A binder for this site on a BLUF domain-containing protein from Alphaproteobacteria had to meet two chemical demands at once. The largely helical surface presented aromatic and aliphatic side chains, which favor being shielded from water, interspersed with polar and charged groups, which are costly to bury without a partner. The binder was a nanobody (VHH), numbered here sequentially along its chain rather than by an antibody scheme.

Target sequence: MLIRLRYASTLAPDTTMDDVGLIVERSSIWNLHYGITGVLAVDGGRVMQILEGPGETVDGLYENICRDSRHVGVVILDRNDVAGRHFAEWSMVRRSMAEMLIMSAD

Starting nanobody: QVQLQESGGGLVQAGGSLRLSCAASGTSISTYPVGWYRQAPGKERELVAGILSNGVAFYADSVKSRFTISRDNAKNTVYLQMNSLKPEDTAVYYCAAFRGWYDPYDYWGQGTQVTVSS

The two are predicted to dock like this:
């Protein structure tokens, strides 16, 4: 079953944008192979990610994300079954939190 | 902190089987995504199979149905069972463990050679 999961978090104080760049590079490869699409948005140390894909795959990835010490305060904003994907691939964008909330609204 | 050691490679005839092991020490890898990669001479390293901490696995199309990735958390080890081996499977095989999203300090083994003769 295809799902869309959205979460927010805060980068840990010593996580740099270079660290984020490496995260994006590696996540893109794994997400491609697992059939995960979506977006990672970072703004002023605030993080929101949208993940779309098979439910057990997205849930497994989310569990691993929660364990990563490079961010804290991880919270699910929503998790829904969906009929189709909103995103063609997985990528990182620089967006304000307001833009990220609008972008993820259906 | 995590050290990975691959084993189980070798020379095998086409159609044969091998089981690779990725044994971890230093800390448990039960909460880590683990991937098996391979690199043949003159080719780019490719992700062959991966397994998430909850057991969900992925396989590259070229090895689907022939390879099985599994983990044994009691032995702190991830396995790659390779059946119906073909000469094009010849490569150095590496395992890697990734913290969370994917640590800039990912843990990689040193690699084990698999050679499939026709």
């Amino acid at each position: 079953m295809l799902i869309r999961l959205r979460y927010a978090s805060t980068l840990a104080p010593d996580t740099t944008m270079d660290d984020v760049g490496l995260i994006v590079e590696r996540s893109s490869i794994w997400n491609l192979h697992y059939g995960i699409t979506g977006v990672l948005a970072v703004d002023g140390g605030r993080v929101m990610q949208i993940l779309e894909g098979p439910g057990e795959t997205v849930d497994g990835l989310y569990e691993n994300i929660c364990r990563d010490s490079r961010h804290v305060g991880v919270v699910i904003l929503d998790r829904n079954d969906v009929a189709g994907r909103h995103f063609a691939e997985w990528s990182m964008v620089r967006r304000s939190m307001a833009e990220m909330l609008i972008m993820s609204a259906d | 902190q995590v050290q990975l050691q691959e084993s189980g490679g070798g020379l095998v005839q086409a159609g044969g089987s091998l089981r690779l092991s990725c044994a971890a020490s230093g800390t448990s890898i039960s909460t880590y995504p683990v991937g098996w990669y391979r690199q043949a001479p003159g080719k780019e390293r490719e992700l062959v199979a991966g397994i998430l901490s909850n057991g969900v696995a992925f396989y590259a199309d070229s090895v689907k149905s022939r390879f099985t990735i599994s983990r044994d958390n009691a032995k702190n080890t991830v396995y790659l069972q390779m059946n119906s081996l073909k000469p094009e499977d010849t490569a150095v095989y590496y395992c890697a463990a990734f913290r969370g999203w994917y640590d800039p300090y990912d843990y990689w083994g040193q690699g084990t050679q698999v050679t499939v003769s026709s």

All structures and changes in binding described here were predicted, and none was measured. In the starting model, the nanobody's Pro33, Tyr37, Leu47 and Phe98 surrounded target Trp30, while its second complementarity-determining region (CDR2) lay along target Tyr34. From CDR3, Trp101 reached target Tyr7, Ile23, Ile65 and His71. A script made each candidate by applying swaps to the best design so far, called the reference, which was initially the starting nanobody.

The first candidate, G100R in CDR3, lowered predicted affinity sharply. Gly100 had only grazed target Asn64 and Asp68, and the arginine variant could not be placed reliably. Although arginine can pair with aspartate, the loop may have depended on the compactness or backbone freedom of glycine.

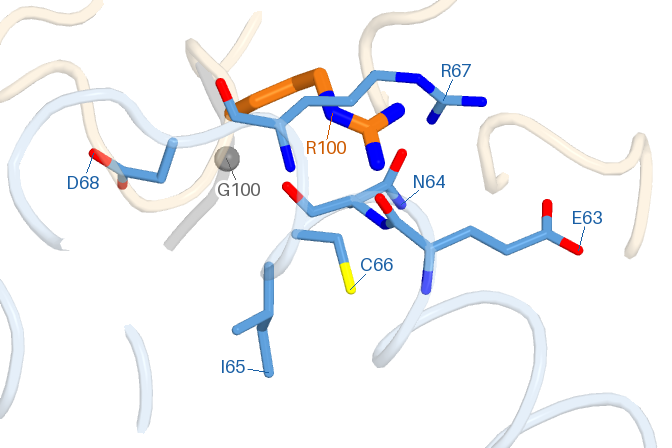
G100R laid onto the reference pose near target Asn64, Arg67 and Asp68, with the old side chain gray, the new one orange and target residues blue. These views use one predicted model apiece and draw its polar contacts as dashes; the text counts only contacts that most of the models share.

With V56A/F98S, predicted binding was improved, and this candidate became the reference. In CDR2, Ala56 kept the backbone hydrogen bond to target Tyr34 but gave up valine's packing against Tyr34 and Glu56. In CDR3, Ser98 scarcely reached target Trp30, on which phenylalanine had rested. Meanwhile, the Gly100 backbone gained a hydrogen bond to target Asp68, and Arg99 settled against target Arg70 despite their like charges. Smaller side chains may have let CDR3 seat differently, although neither swap could be credited alone.

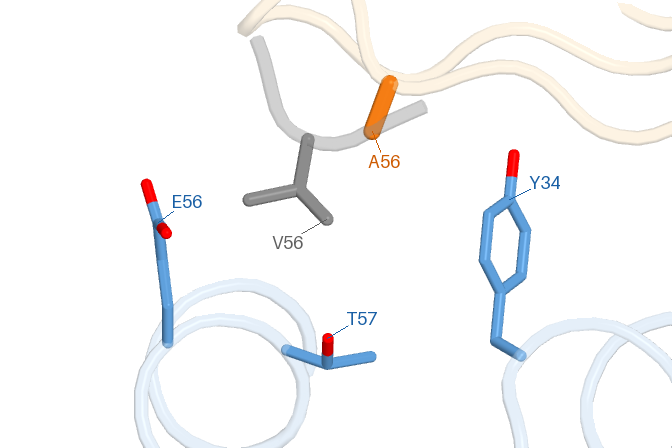
V56A beside target Tyr34, Glu56 and Thr57.

P33N/S98F greatly reduced predicted binding. In CDR1, Asn33 exchanged proline's packing against target Trp30 for a hydrogen bond to Asn64, while the restored Phe98 met Trp30 again. The bond from Gly100 to target Asp68 disappeared, as did the contact of Arg99 with target Arg70. New hydrogen bonds from CDR2 apparently did not compensate.

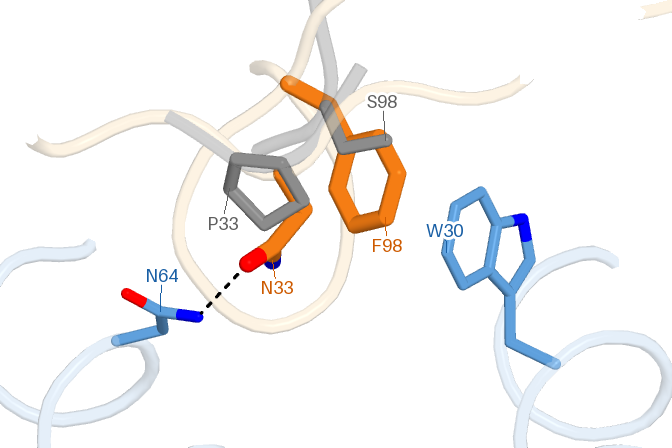
P33N/S98F with target Trp30 and Asn64.

For T31S/Y102E, predicted affinity fell steeply. Ser31 in CDR1 engaged target Arg67 more closely than threonine had. Glu102 in CDR3 formed a hydrogen bond to target Ser27 and still lay against Trp30 and Leu61, but the bond from Gly100 to target Asp68 was lost. Holding a carboxylate against nonpolar side chains plausibly carried a desolvation cost, though the two swaps were not separated.

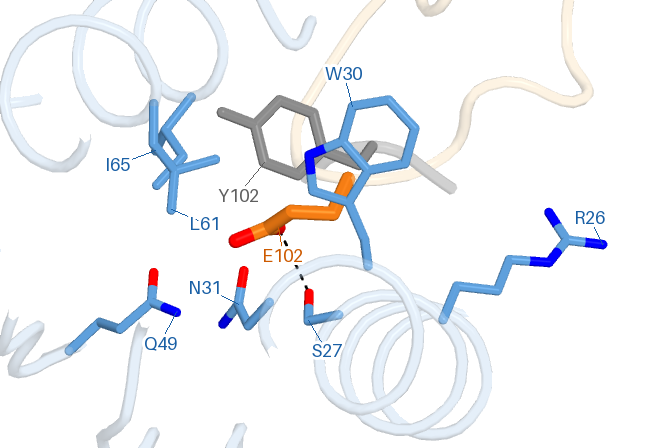
Y102E among target Ser27, Trp30 and Leu61.

Y102F, which removed only a hydroxyl group, reduced predicted binding. Phe102 retained packing with target Trp30 and Leu61 and added Tyr34, but lacked tyrosine's backbone hydrogen bond with Trp30. Nearby, the nanobody's Pro104 lost contact with target Arg26. A less polar ring was therefore not enough to improve this position.

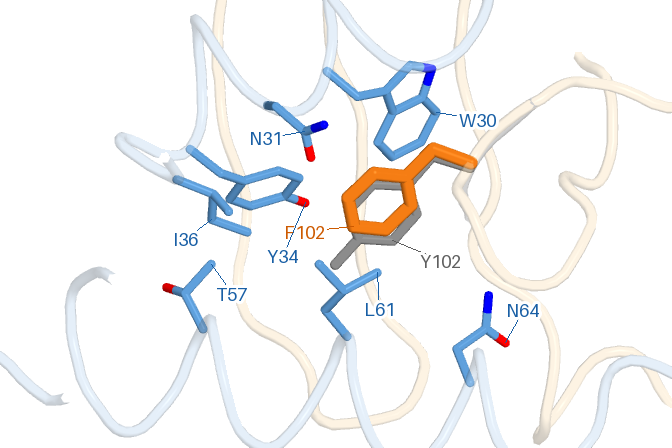
Y102F among target Trp30, Tyr34 and Leu61.

The CDR3 pair S98F/R99L produced a large fall in predicted affinity. Phe98 regained target Trp30, but Leu99 kept neither arginine's backbone hydrogen bond to target Asn64 nor its packing along Arg70. Gly100 again lost its bond to target Asp68. Removing a like-charge pairing, and gaining a salt bridge from Asp103 to target Arg26, seemed insufficient to offset the disturbance of the loop.

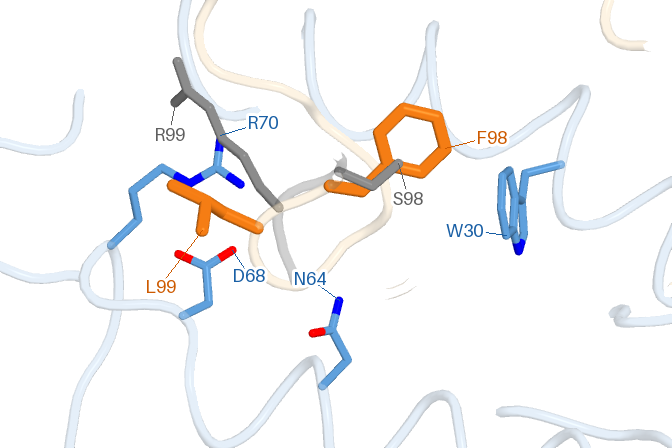
S98F/R99L with target Trp30, Asn64, Asp68 and Arg70.

When F58H/Y102V was introduced, predicted binding was much reduced, and the model gave no dependable arrangement. Phe58 in CDR2 had covered target Trp30, His33 and Tyr34, while Tyr102 had met target Trp30 and Leu61. A more polar ring and a short, branched side chain may together have left this hydrophobic patch poorly covered.

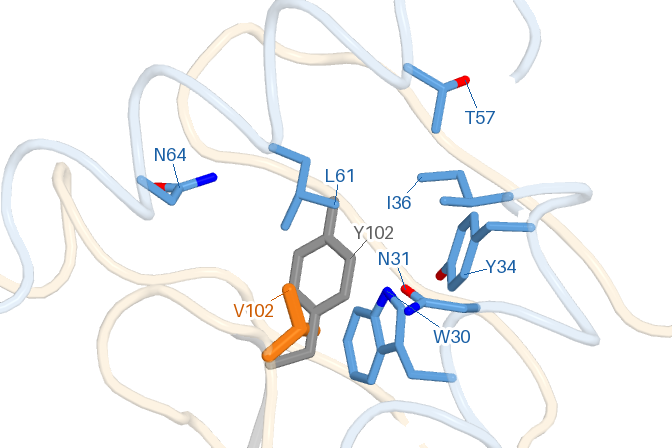
Y102V near target Trp30, Tyr34 and Leu61.

D106F, toward the end of CDR3, caused predicted affinity to drop sharply. Asp106 had formed a salt bridge with target Arg26, which phenylalanine could not reproduce. Loss of that charge pair was a reasonable explanation, but the variant's position was too uncertain to assign new contacts.

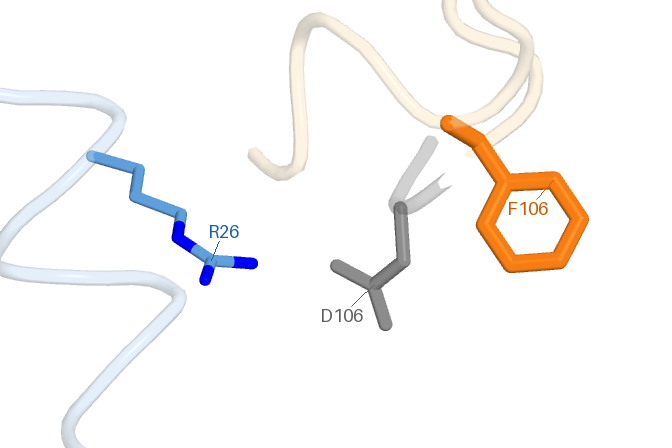
D106F superimposed on the reference pose beside target Arg26.

The single swap P33V left predicted binding far below that of the reference. Val33 touched target Trp30, as proline had, and also reached Asn64. However, the nanobody shifted, losing the backbone hydrogen bonds from Ala56 to target Tyr34 and from Gly100 to target Asp68. Proline's rigid ring may have helped to align the loops in a way that another small hydrophobic residue could not.

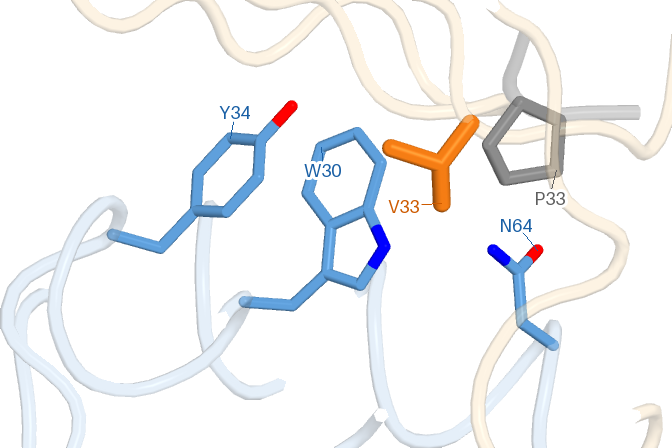
P33V with target Trp30, Tyr34 and Asn64.

With S98N/G100Y, predicted affinity fell. Asn98, like serine, made only glancing contact with target Trp30. Tyr100 lay against target Arg67 and Asp68, replacing glycine's backbone hydrogen bonds to Asn64 and Asp68. The nanobody moved, and its Pro33 and Phe58 both came away from target Trp30, suggesting that the new packing came at the expense of the aromatic patch.

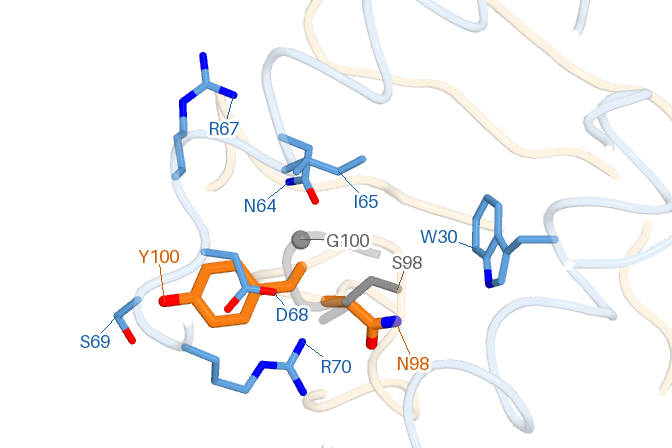
S98N/G100Y with target Trp30, Asn64, Arg67 and Asp68.

A56V/P104E reduced predicted binding substantially. Val56 recovered its packing with target Tyr34 and Glu56 but lacked alanine's backbone hydrogen bond. In CDR3, Glu104 formed a salt bridge with target Arg26, where proline had simply packed. The contacts from Arg99 to target Arg70 and from Gly100 to target Asp68 were lost. Either the bulk of valine or the removal of proline's constraint could have unsettled CDR3.

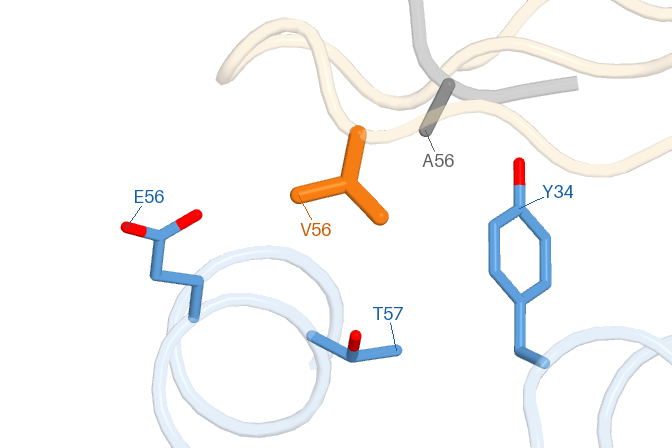
A56V beside target Tyr34, Glu56 and Thr57.

G100M brought a steep decline in predicted affinity. Methionine rested on target Arg67 and Asp68 without preserving glycine's backbone hydrogen bonds. As the nanobody shifted, its Leu47 and Phe58 lost target Trp30, and Ala56 lost its bond to target Tyr34. Even a flexible side chain here appeared to disturb distant parts of the interface.

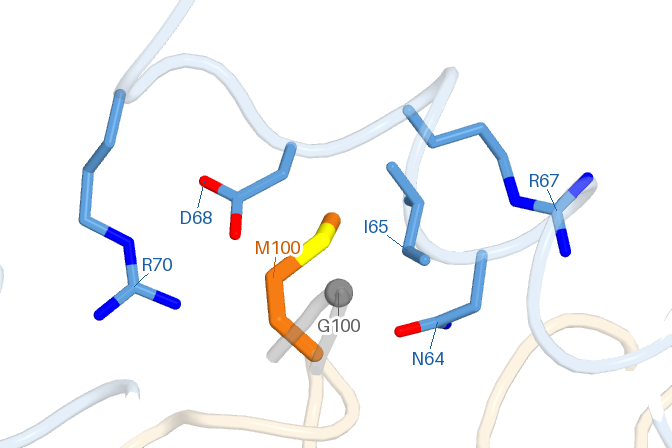
G100M near target Asn64, Arg67 and Asp68.

For G100Y alone, predicted binding was reduced. Tyrosine again traded glycine's hydrogen bonds for packing against target Arg67 and Asp68, with the same losses at Trp30 and Tyr34 seen in S98N/G100Y. The tyrosine was thus probably sufficient to explain that earlier decline. Because it cost less than the smaller methionine, size alone did not account for the penalty.

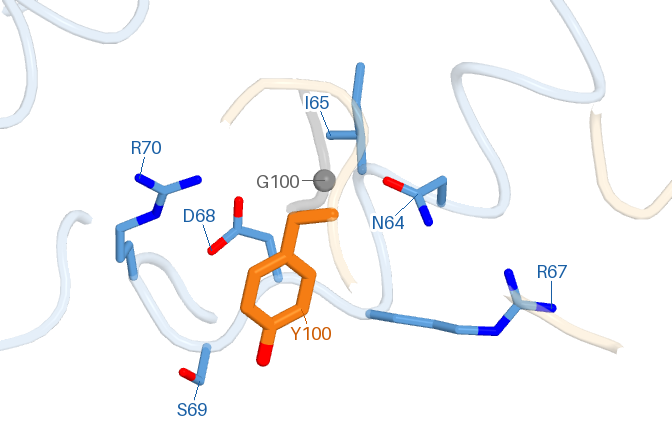
G100Y near target Asn64, Arg67, Asp68 and Arg70.

The candidate P33A/L52K had far lower predicted affinity and no trustworthy binding geometry. Pro33 had contacted target Trp30, and Leu52 in CDR2 had contacted both target Trp30 and Tyr34. Alanine removed a backbone constraint, while lysine put a charge where the aromatic patch had met a nonpolar partner; either could have contributed.

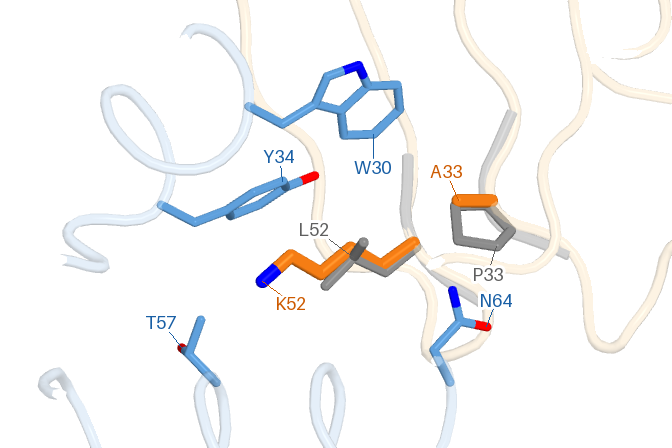
P33A/L52K overlaid on the reference pose with target Trp30, Tyr34, Thr57 and Asn64.

With Y102L, predicted affinity rose, and the swap joined V56A/F98S in a new reference. Leu102 preserved packing against target Trp30 and Leu61 without tyrosine's backbone hydrogen bond. Framework Tyr37 gained a hydrogen bond to target Trp30, and Thr31 gained a backbone hydrogen bond to target Asn64 and packing against Arg67. Since phenylalanine had also removed the hydroxyl and fared worse, the benefit probably lay in leucine's smaller, aliphatic shape, which may have let neighboring residues approach the target.

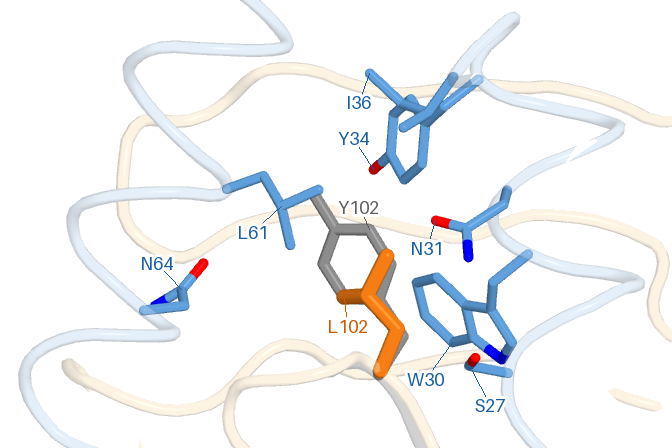
Y102L among target Trp30, Tyr34, Leu61 and Asn64.

Against this reference, D103Y greatly reduced predicted binding. Asp103 in CDR3 had lain against target Ile23 and Arg26 and formed a salt bridge with Arg70, despite being close to the target's Asp68. The variant could not be positioned with confidence. A bulky, neutral ring presumably suited this space between two arginines less well than a short carboxylate.

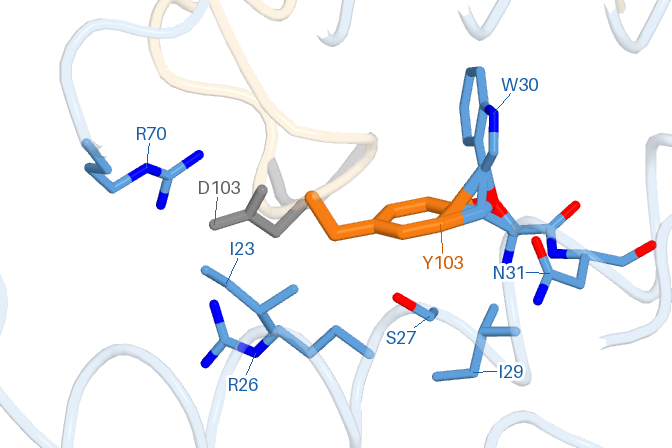
D103Y with target Ile23, Arg26 and Arg70.

G50W/R99Y sent predicted affinity sharply down and left the complex poorly defined. Gly50 in CDR2 had made a backbone hydrogen bond to target Tyr34, an approach that probably left little room for tryptophan. Tyr99 replaced the arginine that had lain along target Arg70. The contributions of the two aromatic swaps could not be distinguished.

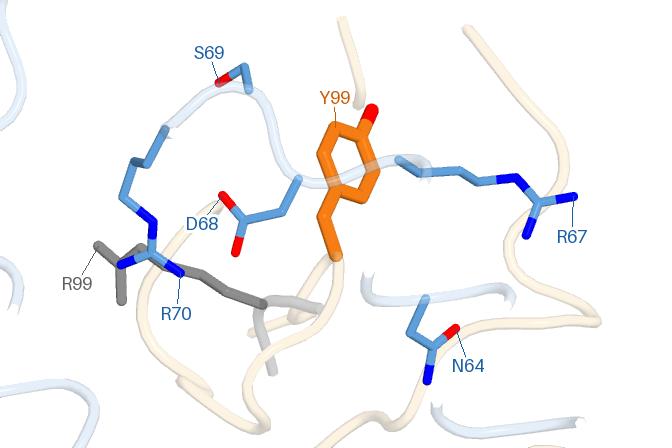
R99Y near target Asn64, Asp68 and Arg70.

After G100V, predicted binding was severely reduced. Glycine had supplied a backbone hydrogen bond to target Asp68, and no reliable placement emerged for valine. Branching next to the backbone restricts conformation, so valine may have prevented the turn that glycine allowed.

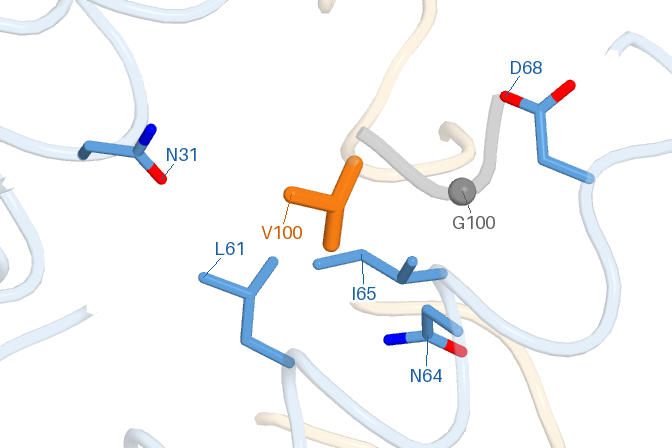
G100V near target Asn64, Ile65 and Asp68.

G100Y, now in the Leu102 background, gave a large loss of predicted affinity. Tyr100 packed against target Asp68 and Arg70 in place of glycine's backbone bond. The hydrogen bonds from Thr31 to target Asn64 and from Tyr37 to target Trp30, both gained with Y102L, disappeared. Their loss may explain why the same swap cost more against this reference.

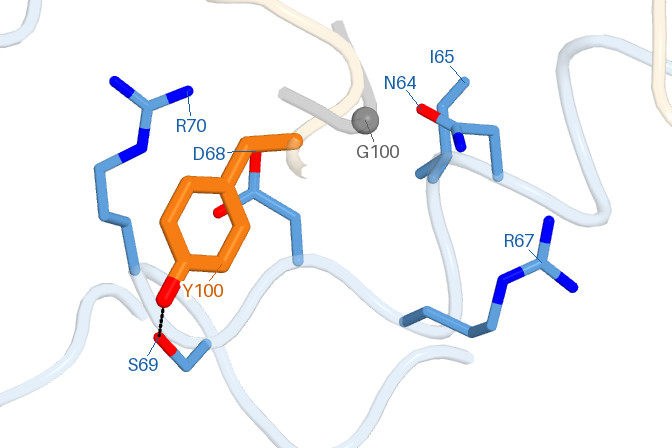
G100Y with target Asn64, Arg67, Asp68 and Arg70.

The best design overall carried V56A/F98S/Y102L. Its predicted binding was greatly improved over the starting nanobody, and its interface was modelled with confidence.

Final nanobody: QVQLQESGGGLVQAGGSLRLSCAASGTSISTYPVGWYRQAPGKERELVAGILSNGAAFYADSVKSRFTISRDNAKNTVYLQMNSLKPEDTAVYYCAASRGWLDPYDYWGQGTQVTVSS

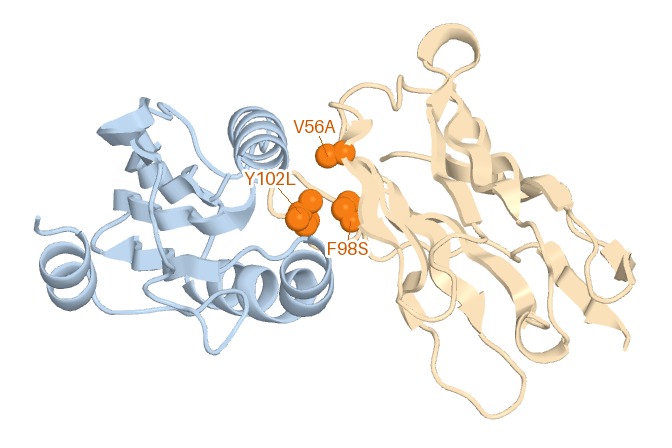
The final complex, with the target pale blue, the nanobody pale orange and the side chains that differ from the start as orange spheres.

Taken together, the predictions favored a binder that covered target Trp30, Tyr34 and Leu61 with closely fitting nonpolar side chains. The nanobody's Pro33, Leu47, Leu52, Phe58 and Leu102 provided this cover, supported by hydrogen bonds from Tyr37 and the CDR2 backbone. Leucine was preferred to either aromatic residue tested at position 102, and the small Ala56 and Ser98 were favored as a pair. Trp101 lay among target Ile23, Ile65 and His71 and hydrogen-bonded to Tyr7 and Gln49, although it was never swapped and its importance was inferred from contacts alone.

On the charged side of the site, the predictions favored glycine at binder position 100, with its backbone bonded to target Asp68, and aspartates at 103 and 106, which had paired with target Arg70 and Arg26 respectively. Arg99 was tolerated beside target Arg70, and its replacements were tested only alongside other swaps. The changes to avoid were adding a side chain at 100, replacing Pro33, exchanging either aspartate for an aromatic ring and, less certainly, placing a charge against the hydrophobic patch. Extra local contacts were a poor guide to predicted affinity when they came at the cost of backbone hydrogen bonds or of the packing around target Trp30.